# Reviewing an antibody Fv against a helix-turn-helix regulator

An arginine projects from one of the target's helices, and in the starting model both antibody chains gather around it. The target is a helix-turn-helix transcriptional regulator from Micrococcales, possibly a single domain of it. Nothing here is measured in a lab: every structure and outcome is computed.

Target sequence: MTTSISISRPTLNSIAERLAAIERDISSTRVPVLDSLLTPPALAGQLDVTERTLSEWRITGRGPAFIRLGKTVRYRSAAVEAWLLSQEHRSTSEEVRY

Starting Fv: VH: QVQLQESGAELVRPGASVKLSCKASGYTLTDSTMNWVKQRPGQGLEWIGNIIAEVDKINYNQKFKDKATLTVDKSSNTAYIQLSSPTSEDSAVYYCTRFYDDDEYWGQGTTLTVSA VL: DIQLTQSPALMSASPGEKVTMTCSASSSISSVYWYQQKPRSSPKPWIYLTSKLESGVPARFSGSGSGTSYSLTISSMEAEDAATYYCQQSYYATETFGGGTKLELK

Here is the predicted structure of the unmutated complex.
Amino acid sequence: MTTSISISRPTLNSIAERLAAIERDISSTRVPVLDSLLTPPALAGQLDVTERTLSEWRITGRGPAFIRLGKTVRYRSAAVEAWLLSQEHRSTSEEVRY
Amino acid sequence: QVQLQESGAELVRPGASVKLSCKASGYTLTDSTMNWVKQRPGQGLEWIGNIIAEVDKINYNQKFKDKATLTVDKSSNTAYIQLSSPTSEDSAVYYCTRFYDDDEYWGQGTTLTVSA
Amino acid sequence: DIQLTQSPALMSASPGEKVTMTCSASSSISSVYWYQQKPRSSPKPWIYLTSKLESGVPARFSGSGSGTSYSLTISSMEAEDAATYYCQQSYYATETFGGGTKLELK
């Protein structure tokens, strides 16, 4: 008898969800605000845009929410993720259609 | 006070690799992106690329991808551009520039002359 | 890849004249930046976000435009305004300069 062993899709998803929850819990219990913050240059690199584009978005309100500490700007990872989710489209037709 | 101090004028022969520097003061290079701009005599400005020192990411204008190499030395707070196999077309003033929020700073420029 | 075309490449104006120069983009962009450059000097930031003047820029300067068409205007030419003006745009991970407009005093 030759039996292929496969991990069921619901089991893999449950493990991935639990890992993600553990990662969130570890981050929040350490209270590592600095570990969850992105600088403008780091975010520009991740989004493949310039810091000038990020600055324009901060002024127009088109980009991720940001924190201003005096002359220093920081982005919370959660704010960037929320903004990215709001930018998701399933097709180019979805971008222009109701 | 933010200042960008570029290296002095260079005279090189064709093919001799050259490395130009831009020393930053008044801030830490990891706090922003460093850009490089080329200007040939009597001509306009060309963006060469930038380097994001915090994450070691480099973006090049495709025209300069095989010509320029951007690096930083975090311990000396200095950015560099190295030009491979220089030709007369590489004779120009090279500027380093920093954009941070609404502030933009330019170095004084380094003149590179590639003589036959 | 976005190209910026500045027109005219060269112009002259007498003191008191209104000066207008243009910066056209090959496709729609959100804003442009303008730089003033005099001989033997690095470019100076002049106008940002299309229409906002940098600190110390005289009020006779203005910028406008949207989409693919942008302009820099000097309401009344003065001798110190003779310079080369560049437009720039930044989009995605790259930046692009226009070819420049050289403004001479007539």

Numbering is sequential along each chain. The arginine, target Arg52, lies against heavy-chain Phe99, forms a salt bridge with heavy-chain Glu104 and hydrogen-bonds to light-chain Tyr35 and Gln88. Each mutant is compared with the parent sequence, the best design up to that point.

## 1. Heavy-chain p.Asp103Trp

This CDR-H3 mutation is predicted to be tolerated. The aspartate has no stable target contact, whereas the tryptophan rests against target Lys71. Light-chain Ala93 meanwhile loses its backbone hydrogen bond to target Asp48, which may offset the added contact. The parent sequence stays.

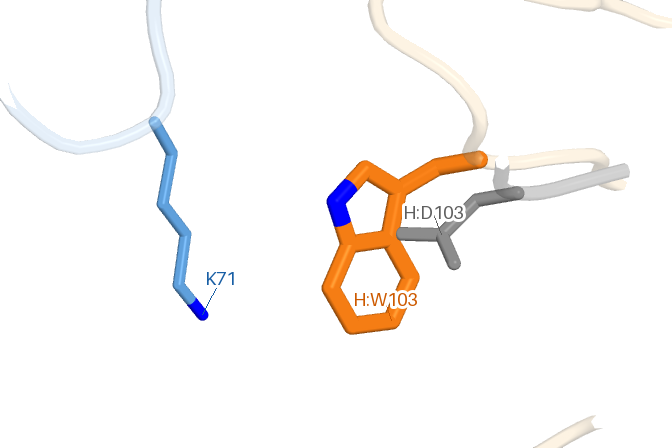
Heavy-chain p.Asp103Trp by target Lys71, with the old side chain gray, the new one orange and the target blue. Here and below, any dashes link polar atoms that lie close in one sampled model; the text follows the consensus of the predictions, so the two can differ.

## 2. Heavy-chain p.Asp101Asn

Removing this CDR-H3 charge leaves predicted binding about level, and the mutation is not kept. Asp101 forms salt bridges with target Arg58 and Arg68; asparagine instead touches target Lys71 and Thr72 and hydrogen-bonds to the Val73 backbone. Heavy-chain Asp102 takes over the arginines, probably cushioning the change.

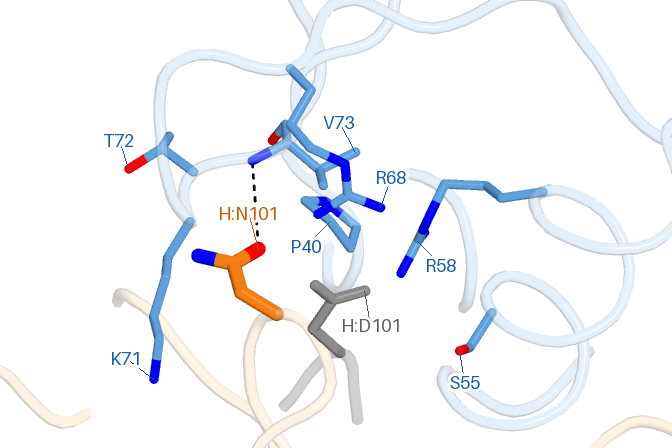
Heavy-chain p.Asp101Asn with target Ser55, Arg58, Arg68, Lys71, Thr72 and Val73.

## 3. Heavy-chain p.Phe99Tyr

The calculation is indifferent to tyrosine here. In CDR-H3, Phe99 lies against target Glu51, Arg52 and Ser55. Tyrosine still covers Glu51 and Arg52 and hydrogen-bonds to Ser55, but that bond may only repay the cost of taking a hydroxyl out of water. Phenylalanine remains.

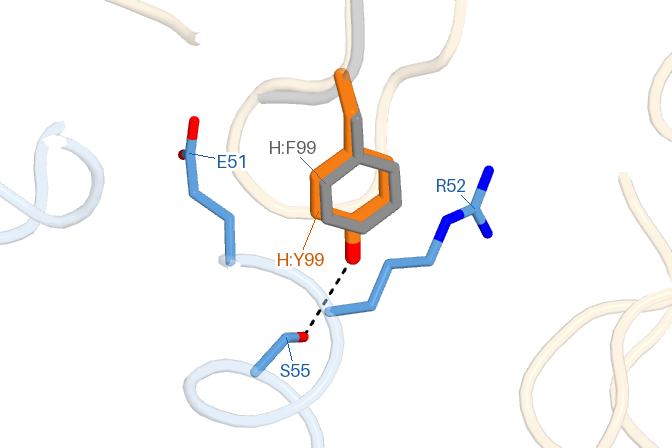
Heavy-chain p.Phe99Tyr with target Glu51, Arg52 and Ser55, the old binder overlaid on the new pose.

## 4. Light-chain p.Ser90Thr

This CDR-L3 mutant scores level with the parent sequence and is set aside. Threonine, like serine, hydrogen-bonds to target Thr50 and touches Arg52, so the extra methyl seems to add little. Heavy-chain Asp101 gains a backbone hydrogen bond to target Ser55 without evident benefit.

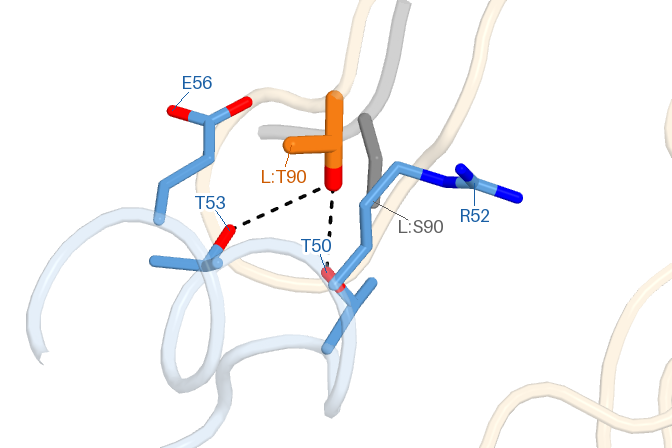
Light-chain p.Ser90Thr with target Thr50, Arg52, Thr53 and Glu56.

## 5. Heavy-chain p.Phe99Leu

Leucine at this position is predicted to diminish binding and is dropped. The mutant cannot be placed reliably, so its contacts are unknown. A flat ring may cover target Glu51, Arg52 and Ser55 better than a smaller, branched side chain, at least in this parent sequence.

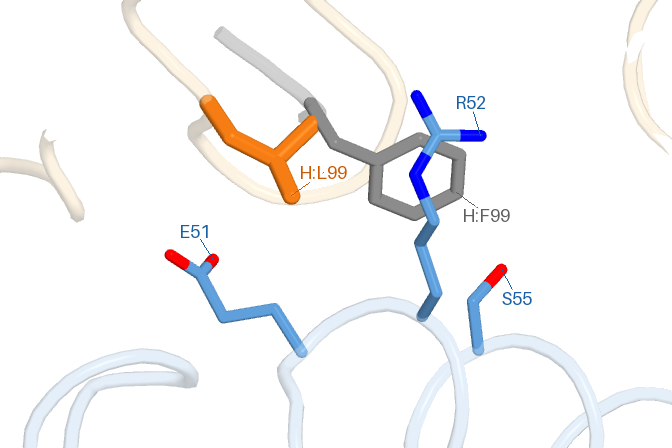
Heavy-chain p.Phe99Leu with target Glu51, Arg52 and Ser55.

## 6. Heavy-chain p.Val55Ile

This CDR-H2 mutation is predicted to boost binding and enters the parent sequence. Valine only grazes target Ala42, while isoleucine settles against Ala42 and Gly45. Such small residues leave a helix surface exposed, and a longer nonpolar side chain plausibly covers it better. Heavy-chain Tyr100 also gains a hydrogen bond to the target Val73 backbone.

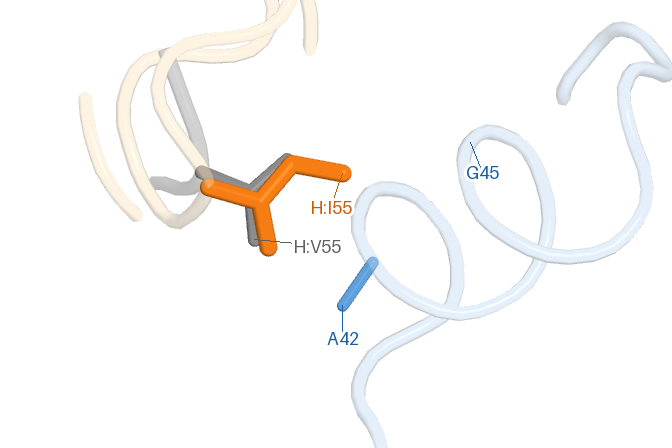
Heavy-chain p.Val55Ile with target Ala42 and Gly45.

## 7. Light-chain p.Ser90Asp

The calculation disfavors aspartate here, so serine stays. In the current parent sequence, Ser90 simply touches target Thr50 and Arg52; aspartate adds hydrogen bonding to Thr50 and a salt bridge to Arg52. However, heavy-chain Asp101 loses target Arg58 and Arg68, and heavy-chain Tyr100 loses its bond to target Val73. These distant losses may outweigh the attractive local charge pair.

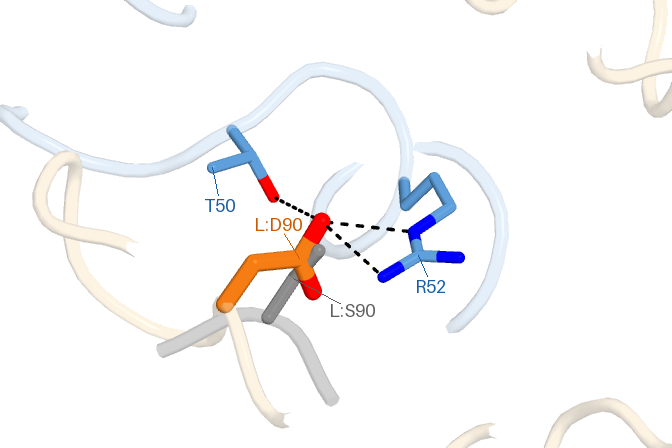
Light-chain p.Ser90Asp with target Thr50 and Arg52.

## 8. Heavy-chain p.Phe99Leu and light-chain p.Leu49Phe

Together these mutations are predicted to be tolerated, and neither is retained. Leu99 reaches only target Arg52, while Phe49 in CDR-L2 meets target Glu56 and Ile59 as leucine does. Light-chain Ser90 and Tyr91 gain backbone hydrogen bonds to target Thr50 and Thr53, respectively; light-chain Tyr92 and heavy-chain Tyr100 lose their hydrogen bonds. Leu99 fares better than in mutant 5, but Phe49 cannot be credited, since heavy-chain Ile55 is now present too.

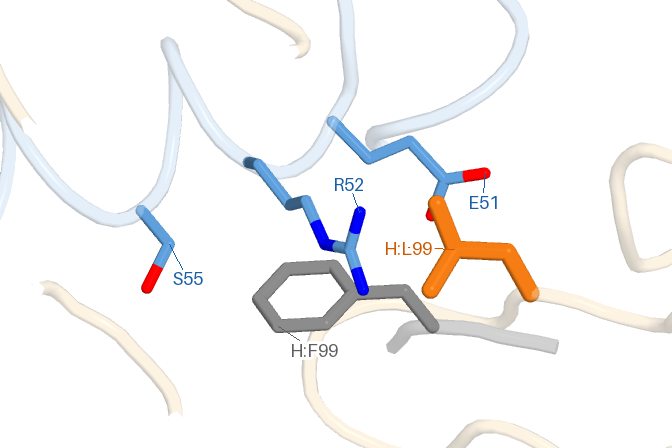
Heavy-chain p.Phe99Leu in the double mutant, with target Glu51, Arg52 and Ser55.

## 9. Heavy-chain p.Lys57Tyr

The result is a predicted loss, and lysine is kept. From CDR-H2, Lys57 lies along target Gly45, hydrogen-bonds to its backbone and forms a salt bridge with Asp48. Tyrosine preserves only the surface contact with Gly45, suggesting that the positively charged tip matters.

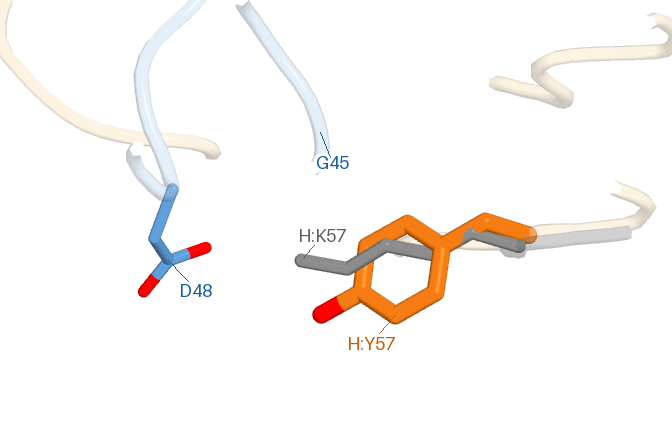
Heavy-chain p.Lys57Tyr with target Gly45 and Asp48.

## 10. Heavy-chain p.Lys57Glu and p.Phe99Asp

This pair scores far below the parent sequence and is discarded. No dependable bound arrangement emerges. Glu57 would put negative charge near target Asp48, and Asp99 would replace a ring with a carboxylate near target Glu51. Either could be harmful, and their effects cannot be separated.

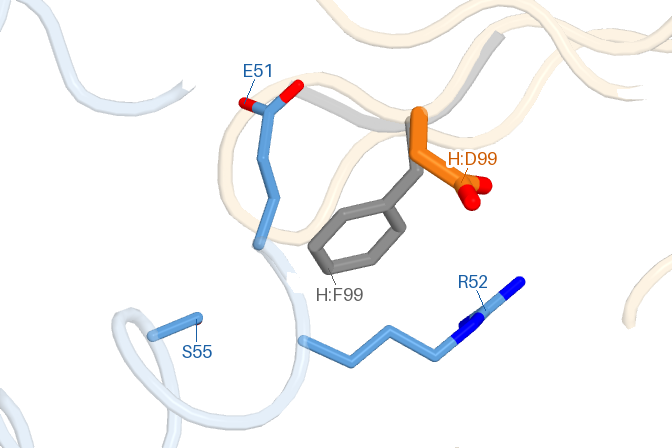
Heavy-chain p.Phe99Asp overlaid on the earlier design's pose, with target Glu51, Arg52 and Ser55.

## 11. Heavy-chain p.Asp102Glu and light-chain p.Ser90Tyr

The combination is predicted to be advantageous, and both mutations join the parent sequence. Heavy-chain residue 102 exchanges a hydrogen bond to target Ser55 for contact with Ile59. Where serine touches target Thr50 and Arg52, Tyr90 also covers Thr53, bonds to Thr50 through its backbone and hydrogen-bonds to Glu56. Light-chain Ser31 loses its own bond to that glutamate. The ring's reach is a plausible contributor, but neither mutation is tested alone.

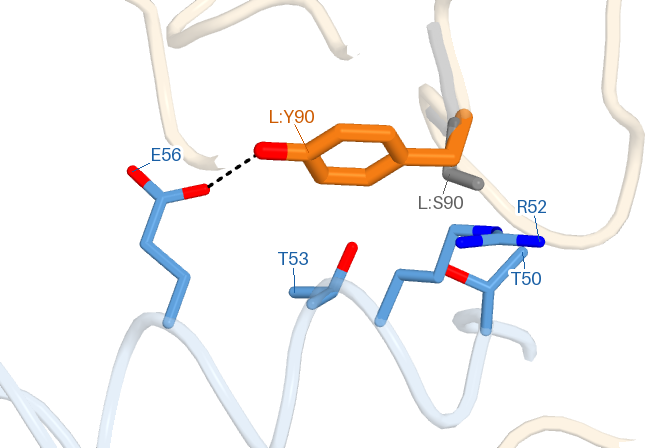
Light-chain p.Ser90Tyr with target Thr50, Arg52, Thr53 and Glu56.

## 12. Heavy-chain p.Ile55Asp and light-chain p.Thr94Ser

These mutations are predicted to be damaging and are not adopted. Asp55 gives up isoleucine's contact with target Ala42. Nearby, heavy-chain Glu54 no longer rests against target Thr39, and heavy-chain Lys57 loses its salt bridge to target Asp48. Residue 94 in CDR-L3 only brushes target Thr50 either way, making the charge at 55 the likelier, though unproven, cause.

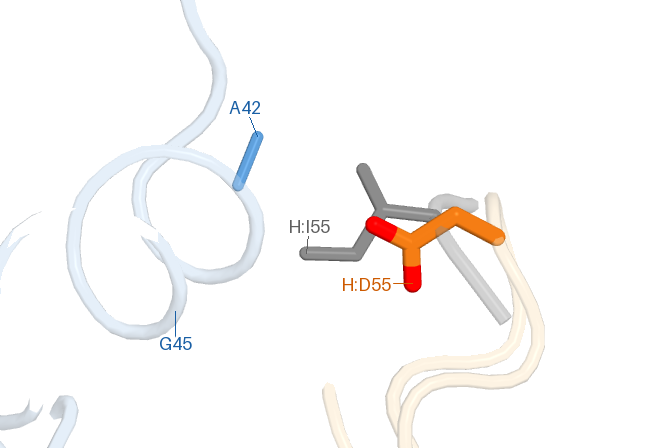
Heavy-chain p.Ile55Asp with target Ala42 and Gly45.

## 13. Heavy-chain p.Asp31Glu and p.Phe99Tyr

The double mutant is disfavored by the calculation, leaving the parent sequence unchanged. Residue 31 in CDR-H1 remains at the fringe of target Pro41. Tyr99 keeps the contacts with target Glu51, Arg52 and Ser55 and adds a hydrogen bond to Ser55. The contacts do not explain the decline, and tyrosine alone is neutral in an earlier background.

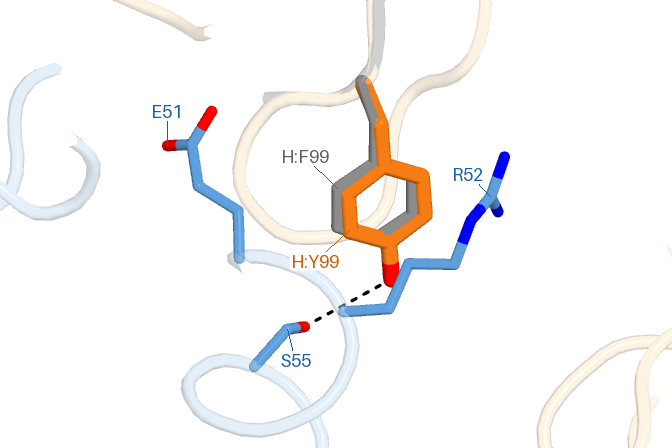
Heavy-chain p.Phe99Tyr in the double mutant, with target Glu51, Arg52 and Ser55.

## 14. Light-chain p.Tyr92Gly

Removing this CDR-L3 side chain brings a predicted gain, and glycine is carried forward. Both residues make the same backbone-to-backbone hydrogen bond with target Thr50, so the contacts offer no explanation. The loop may simply sit more comfortably without the bulky ring.

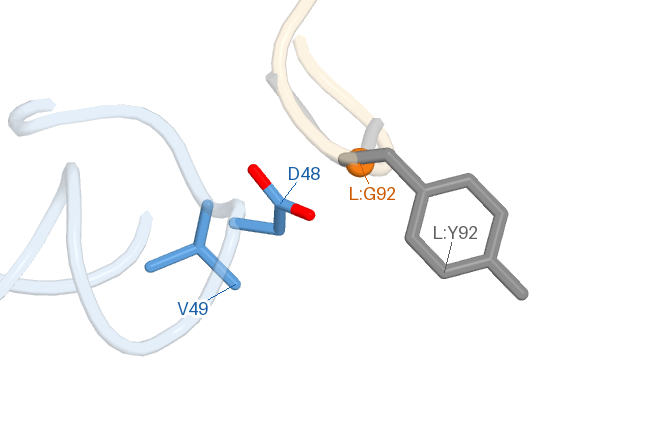
Light-chain p.Tyr92Gly with target Asp48 and Val49.

## 15. Heavy-chain p.Asp101Ser

Serine scores below the parent sequence, so aspartate stays. Asp101 pairs with target Arg58 and Arg68, touches Val73 and bonds to Ser55 through its backbone. Serine instead contacts target Lys71 and hydrogen-bonds to its backbone. Heavy-chain Glu102 takes over the arginines and Ser55 but leaves Ile59, while heavy-chain Tyr100 loses target Pro40 and Val73. Since asparagine is tolerated earlier, this wider rearrangement may matter more than the missing charge.

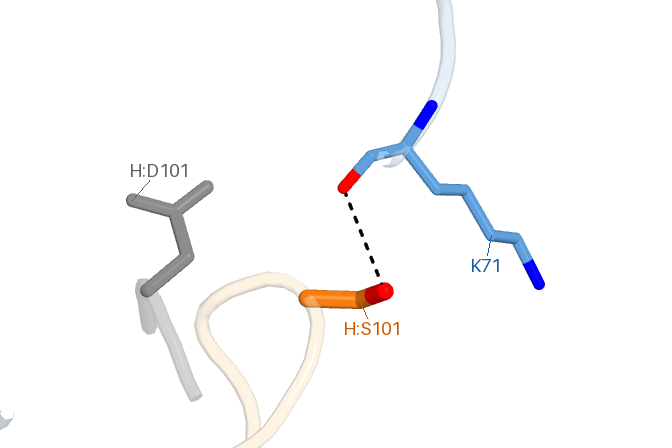
Heavy-chain p.Asp101Ser with target Lys71, the old binder overlaid on the new pose.

## 16. Light-chain p.Gly92Ala

Predicted binding is essentially unchanged, and glycine remains. Alanine preserves the backbone hydrogen bond with target Thr50. This suggests that the earlier gain reflects a smaller side chain more than glycine's special flexibility.

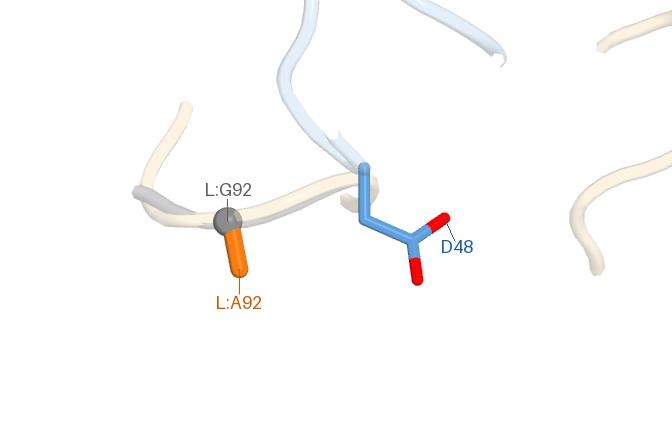
Light-chain p.Gly92Ala with target Asp48.

## 17. Heavy-chain p.Tyr100Phe and light-chain p.Ser31Lys

This mutant shows a large predicted loss and is rejected. Tyr100 in CDR-H3 rests against target Pro40 and hydrogen-bonds to the Val73 backbone; phenylalanine merely skims Lys71. Heavy-chain Asp101 also loses target Ser55 and Val73. In CDR-L1, Lys31 turns a marginal contact with target Glu56 into a salt bridge, but light-chain Ser30 loses its bond to that residue. The missing hydroxyl may unseat CDR-H3, although the lysine could share responsibility.

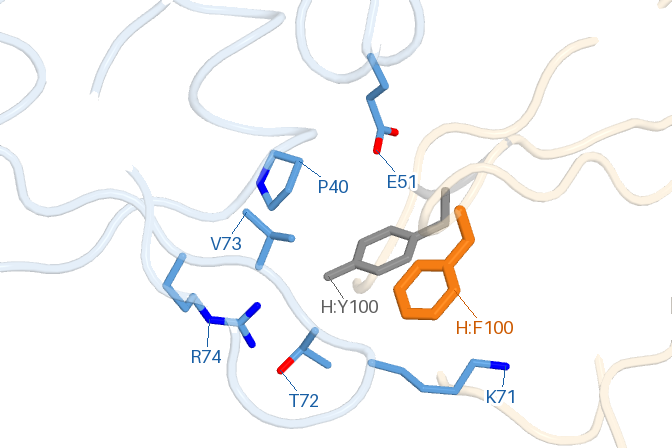
Heavy-chain p.Tyr100Phe with target Pro40, Glu51, Lys71, Thr72, Val73 and Arg74.

## The resulting design

The best design is mutant 14, carrying heavy-chain p.Val55Ile and p.Asp102Glu with light-chain p.Ser90Tyr and p.Tyr92Gly. It scores far above the starting design, and its interface is predicted with confidence.

Final Fv: VH: QVQLQESGAELVRPGASVKLSCKASGYTLTDSTMNWVKQRPGQGLEWIGNIIAEIDKINYNQKFKDKATLTVDKSSNTAYIQLSSPTSEDSAVYYCTRFYDEDEYWGQGTTLTVSA VL: DIQLTQSPALMSASPGEKVTMTCSASSSISSVYWYQQKPRSSPKPWIYLTSKLESGVPARFSGSGSGTSYSLTISSMEAEDAATYYCQQYYGATETFGGGTKLELK

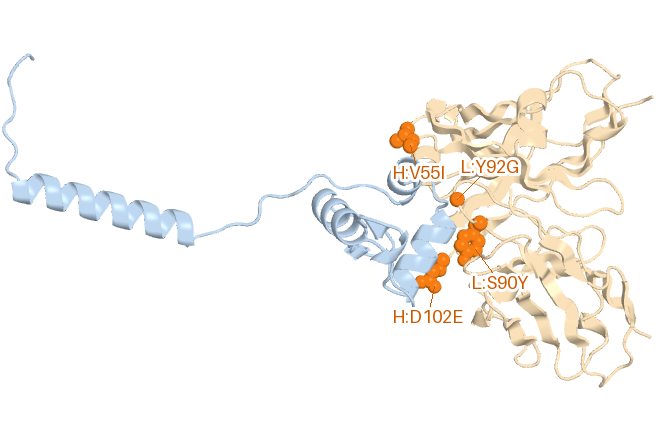
The final complex, with the target pale blue, the binder pale orange and side chains that differ from the start as orange spheres.

## What this target wants

Around target Arg52, the predictions favor a mixed aromatic and acidic enclosure. The final model supplies heavy-chain Phe99 and Glu104 with light-chain Tyr33, Tyr35, Tyr90 and Glu95. A ring is the safer choice at heavy-chain 99. Light-chain Tyr90, which also reaches target Glu56, is favored together with heavy-chain Glu102.

In CDR-H2, the predictions favor nonpolar isoleucine at 55 over target Ala42 and Gly45, and positively charged lysine at 57 facing target Asp48. In CDR-H3, they support keeping Tyr100 directed at the target Val73 backbone and an acid, preferably Asp101, at target Arg58 and Arg68. CDR-L3 meets target Asp48 and Thr50 partly through its backbone, with glycine or alanine preferred at 92.

The predictions argue against aspartate at light-chain 90, tyrosine at heavy-chain 57 and serine at heavy-chain 101. Acids at heavy-chain 55, 57 and 99 are also suspect, though tested only in pairs of mutations. A new salt bridge or hydrogen bond is no guarantee of a predicted gain, particularly when contacts elsewhere give way.